User: The target is a GYD domain-containing protein from Betaproteobacteria.

Target sequence: MPENGAVMEKRMALVMLNISYAPQAMEWFMTHPEDRQSQVEALFQSARCRLIGAWYVNGSNRAVFVVEGEPADTRAVGIVALASKSVISCETSDLTAFADSRAYFSRAQSIQKDYESRQTASAPSFLASNG

Starting binder: SKELEELLERIRKEWEKAKRELEEVRRQLEEAKKKYGPDSKEAKRLEFFVDRLEIHISIAEKAMANIREEMEEEAAAQ

Co-folded model of the target and the binder:
Amino acid sequence: MPENGAVMEKRMALVMLNISYAPQAMEWFMTHPEDRQSQVEALFQSARCRLIGAWYVNGSNRAVFVVEGEPADTRAVGIVALASKSVISCETSDLTAFADSRAYFSRAQSIQKDYESRQTASAPSFLASNG
Amino acid sequence: SKELEELLERIRKEWEKAKRELEEVRRQLEEAKKKYGPDSKEAKRLEFFVDRLEIHISIAEKAMANIREEMEEEAAAQ
């Protein structure tokens, strides 16, 4: 059976996960210093996501992960982390690379032009086009 | 690829370590239940660690399976 004819580069999104660890998880990390990088890589790999980077937020119980994967898969990892009780909060954000700035702002520009058009249409008409 | 092989080996090492730690923490949990009771703070703390380790082992196994599939796909594409 041939594939759908669209065996292309994965349509992956960049997602940032900002999480806070439960006190019990922090205790484990302090009493069992481990290769947390590899553990987190395994976590995202289990959901077919690729970990781009992982950072602790110094002076806090928070960590930030940047991953590449389907947004639904990254959300599922966040849910599993919360369900494990190791993580007490998980906030996700979609990211756009600066290399894509033009496309990113072109949409906003289009929306702004639509808004400006509605503002012009609502003002008293001094043009004969609509009467 | 070398990157996939290296990742697989790192995860395999973490999997082995987690399995050894789980055995040890389970022993500590049984002792804590006997000494302090099953509802004690110490028993509940150790139960959290057991649950965490069991989850990490499951995650590592799934991750290794996914990586092996990717390596097979790379070999087939040669």

Expert: Every structure and effect on binding here is a computed prediction, not a measurement.

User: Say whether I59T raises predicted binding.

Expert: It doesn't; it lowers it. On the binder's second helix, Thr59 touches target Ala42 and Leu43 as isoleucine did, while binder Glu70 loses its hydrogen bond to target Gln45. The local contacts don't explain the drop.

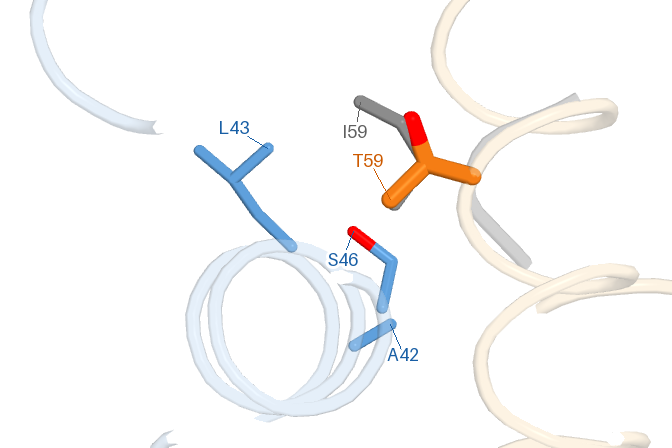
I59T, with the old side chain gray, the new one orange, and target Ala42, Leu43 and Ser46 blue. These views use one predicted model apiece and draw its polar contacts as dashes; the text follows the consensus of the predictions, so the two can differ.

User: What does L7M/N66W do to affinity?

Expert: It reduces predicted affinity. Binder Leu7, on the first helix, rests against target Glu41, while binder Asn66 hydrogen-bonds to target Arg48 and the backbone of Gln45 and Ser46. The mutant cannot be placed reliably, and either mutation could be responsible.

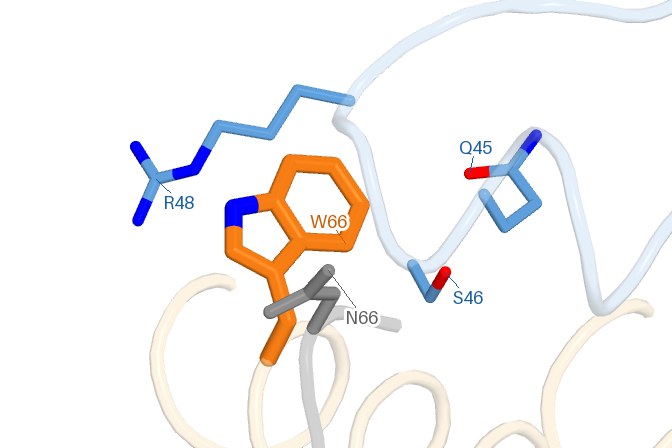
N66W beside target Gln45, Ser46 and Arg48.

User: What is the expected affinity change for N66F?

Expert: A predicted decrease. The new contacts are uncertain, but phenylalanine cannot make the hydrogen bonds of the binder's Asn66 amide, which probably explains the loss.

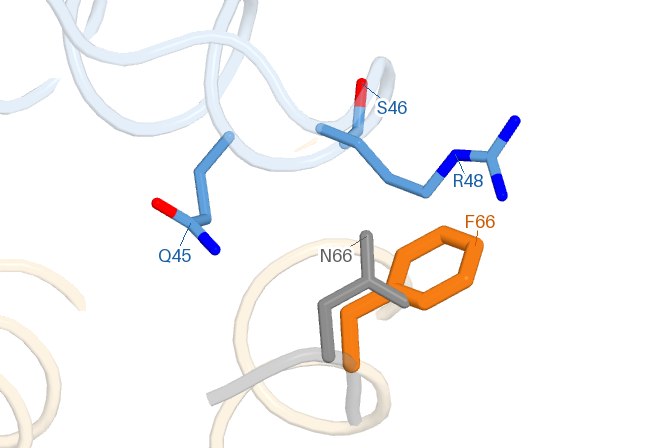
N66F with target Gln45, Ser46 and Arg48.

User: Say whether R52V/K62N raises binding.

Expert: It doesn't; modelled binding falls sharply. Binder Arg52 lies against target Trp28, near the like-charged Arg36, and binder Lys62 meets target Ser46. Shortening both may remove useful packing, though the mutant has no dependable pose to show it.

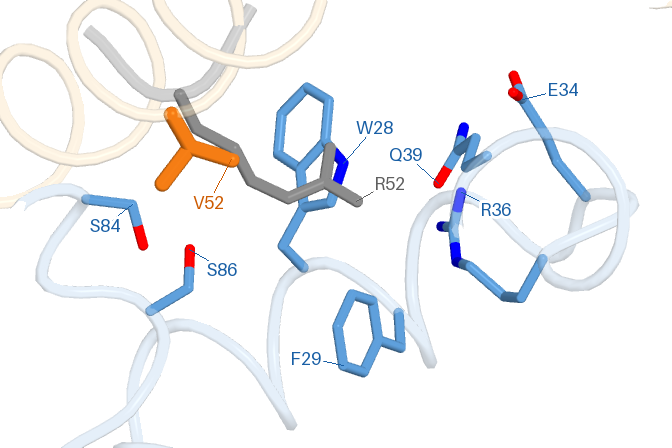
R52V near target Trp28, Arg36 and Gln39.

User: What does E14N do to affinity?

Expert: It reduces computed affinity. Binder Glu14, on the first helix, hydrogen-bonds to target Gln39 and touches the similarly negative Asp35. Asparagine removes that repulsion but may be too short to fill the site; its placement is unresolved.

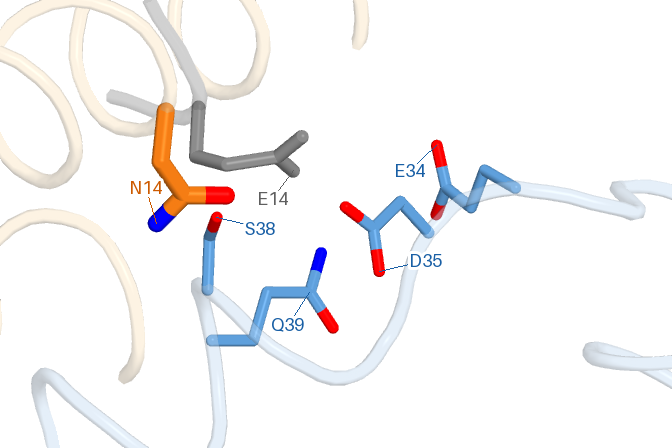
E14N beside target Asp35, Ser38 and Gln39.

User: What change is expected for R10L?

Expert: A large decrease in predicted affinity. Binder Arg10 forms a salt bridge with target Glu41, which leucine cannot replace. No reliable complex emerges, suggesting that this charge pair helps anchor the first helix.

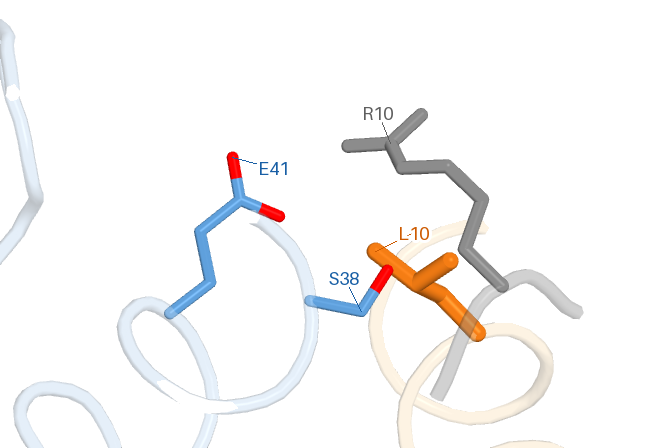
R10L with target Ser38 and Glu41.

User: Say whether R52L raises binding.

Expert: It does in the prediction, and this mutant becomes the running best. Binder Leu52 keeps the contact with target Trp28, adds Ala25, and removes the positive charge near Arg36. A neutral, hydrophobic side chain seems to suit this patch better.

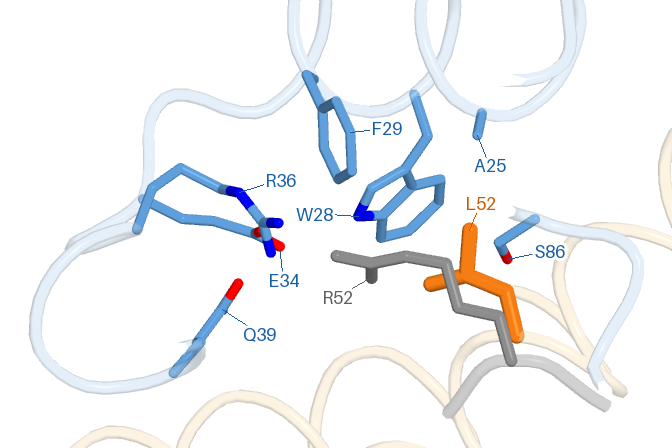
R52L among target Ala25, Trp28 and Arg36.

User: What does adding I55L/A63G do to affinity?

Expert: It reduces predicted affinity. Binder Leu55 meets target Ser84 as isoleucine did. Binder Ala63 sits against target Ala42 and Gln45, whereas glycine only grazes them and Ser46. Losing the methyl group may loosen both packing and helix, but its effect isn't isolated.

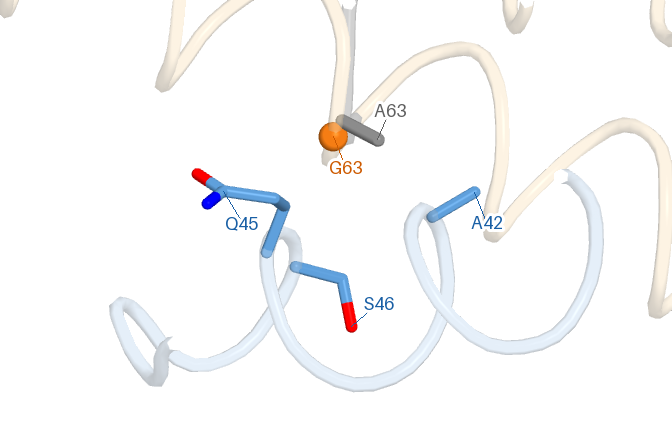
A63G opposite target Ala42, Gln45 and Ser46.

User: What is the expected change for F48D/E69H?

Expert: A steep decrease in modelled affinity. On the second helix, binder Phe48 covers target Gln24, Ala25 and Lys85, and binder Glu69 forms a salt bridge with target Arg48. Both interactions are probably compromised, though the mutant's arrangement is uncertain.

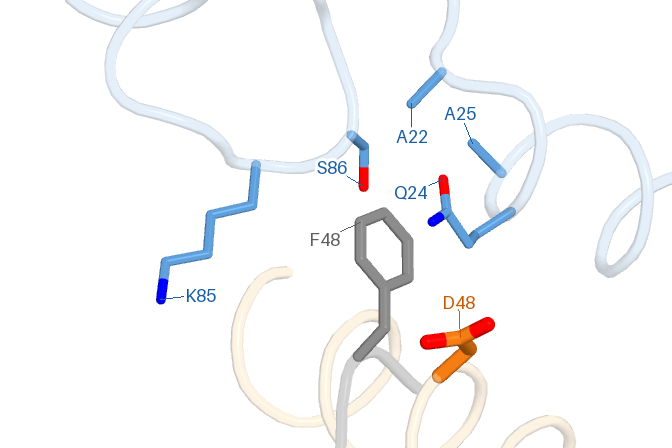
F48D, from the double mutant, near target Gln24, Ala25 and Lys85.

User: Say whether F48D alone raises binding.

Expert: It doesn't; it greatly lowers predicted binding, again without a trustworthy pose. Swapping the ring for a small, charged group is damaging enough by itself, probably through lost nonpolar packing. The effect of E69H remains unknown.

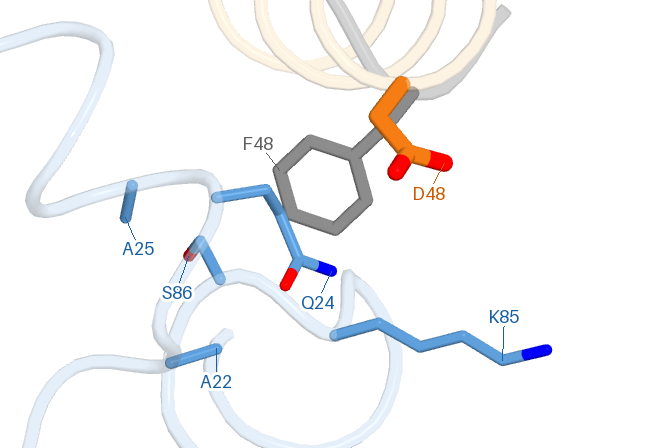
F48D beside target Gln24, Ala25 and Lys85.

User: What does R45M/F48L do to affinity?

Expert: It reduces computed affinity sharply. Methionine cannot keep binder Arg45's salt bridge to target Glu27, and leucine lacks the broad, flat face of binder Phe48. Either loss could matter, and the new contacts are unresolved.

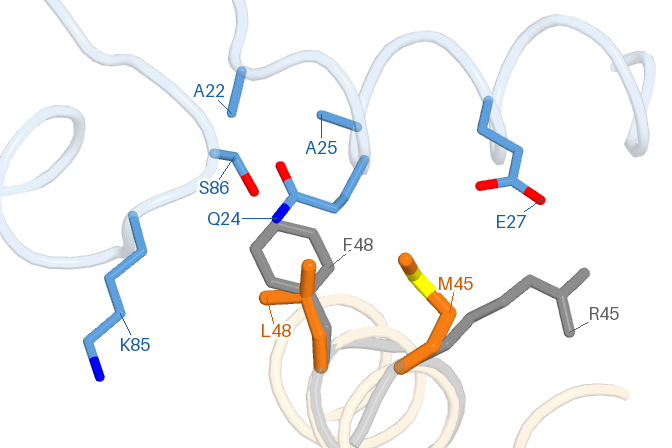
R45M/F48L laid onto the earlier design's pose, with target Gln24, Ala25, Glu27 and Lys85.

User: What change is expected for L52Q/K62L?

Expert: A large predicted decrease, with no settled placement. Glutamine puts a polar group where binder Leu52 meets target Ala25 and Trp28, which plausibly hurts. However, replacing binder Lys62, which touches target Ser46, may also contribute.

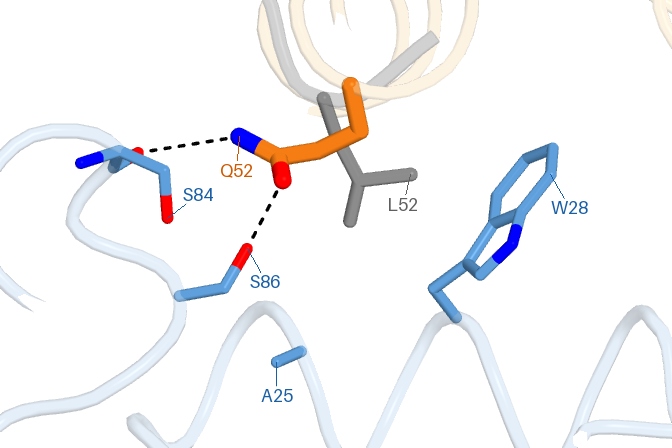
L52Q near target Ala25 and Trp28.

User: Say whether E14F raises binding.

Expert: It does, by a large predicted margin, and joins R52L in the running best. Binder Glu14 touches only target Ser38 in the R52L design, whereas phenylalanine spans Asp35, Ser38 and Gln39. Binder Lys17 also gains a salt bridge to target Asp35, although binder Glu21 now lies near that acid instead of target Glu34. The ring likely helps by covering more surface while removing negative charge from an acidic patch.

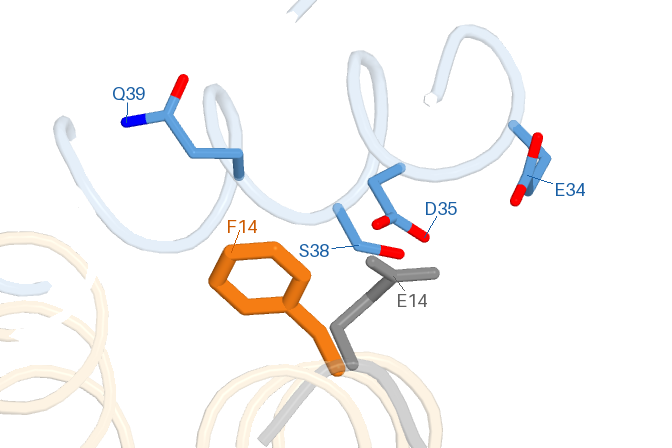
E14F with target Glu34, Asp35, Ser38 and Gln39.

User: What does I55N/I59N do to affinity?

Expert: It raises predicted affinity, and both mutations enter the running best. Binder Asn55 only brushes target Ser84, where isoleucine packed, and binder Asn59 keeps target Leu43 but loses Ala42. Binder Phe48 additionally reaches target Ala22. The thinner local contacts don't explain the gain, and neither mutation can be credited alone.

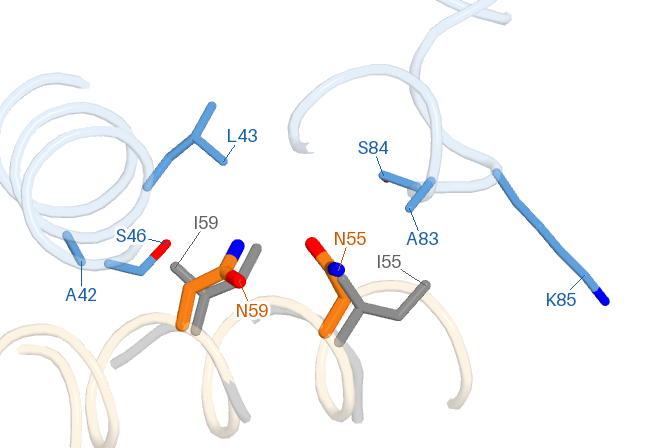
I55N/I59N facing target Ala42, Leu43 and Ser84.

User: What is the expected affinity change for N66S?

Expert: None to speak of in the prediction, so the running best keeps Asn66. Serine gives up the hydrogen bonds and scarcely reaches target Gln45 and Arg48. Those bonds therefore look dispensable here, and the earlier trouble with phenylalanine may owe more to bulk.

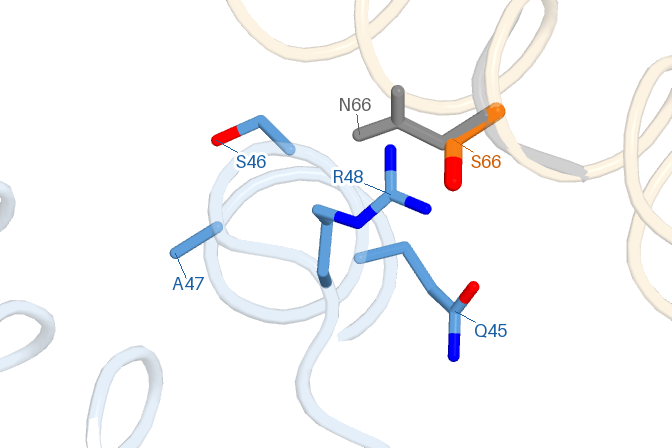
N66S beside target Gln45, Ser46 and Arg48.

User: Say whether E54Q raises binding.

Expert: It doesn't; modelled binding is flat, and the mutation isn't kept. Neither side chain at this second-helix position touches the target consistently, which probably makes the charge unimportant.

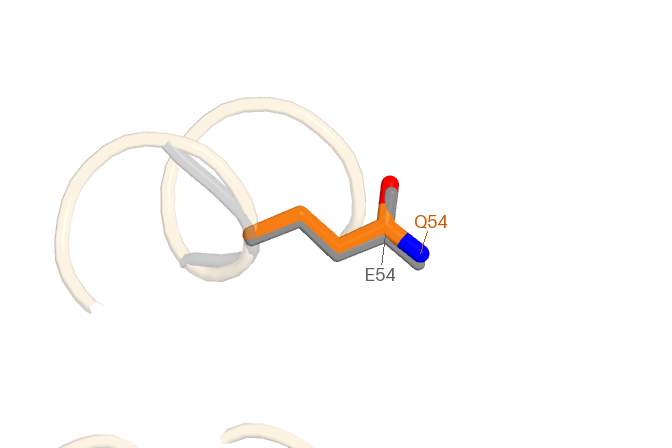
E54Q, with no target residue close enough to draw.

User: What does F48S do to affinity?

Expert: It reduces predicted affinity. Binder Phe48 contacts target Ala22, Gln24, Ala25 and Lys85, while serine retains only Gln24. It appears too small to cover this patch.

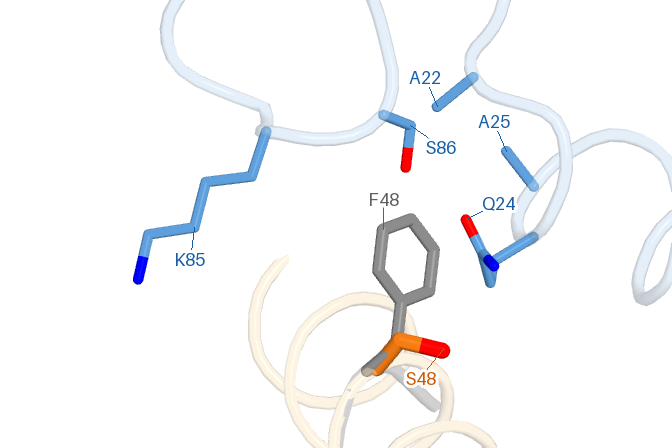
F48S among target Ala22, Gln24, Ala25 and Lys85.

User: Which design comes out best overall?

Expert: The one carrying E14F/R52L/I55N/I59N, which is predicted to bind far better than the start, with a confidently modelled interface.

Final binder: SKELEELLERIRKFWEKAKRELEEVRRQLEEAKKKYGPDSKEAKRLEFFVDLLENHISNAEKAMANIREEMEEEAAAQ

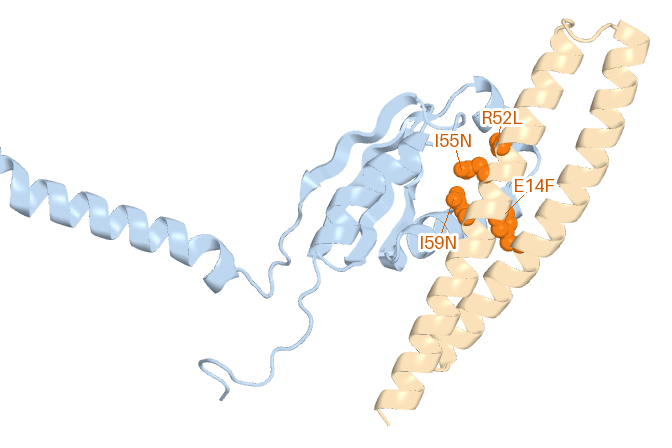
The final complex, with the target pale blue, the binder pale orange and side chains that differ from the start as orange spheres.

User: What does this target want from a binder?

Expert: The predictions favor aromatic rings at binder position 14, across target Asp35, Ser38 and Gln39, and at position 48, against target Ala22, Gln24, Ala25 and Lys85. They also favor leucine at 52, beside target Ala25 and Trp28, and arginine at 10, paired with target Glu41.

Asparagines at binder positions 55 and 59 are favored as a pair, though threonine at 59 is not. Binder Arg45, Lys62, Ala63 and Glu69 are reasonable to keep, but the evidence comes only from double mutants. Position 66 accepts asparagine or serine.

On the binder, the predictions argue against bulky aromatics at 66, short polar or acidic side chains at 14 and 48, and losing the positive charge at 10.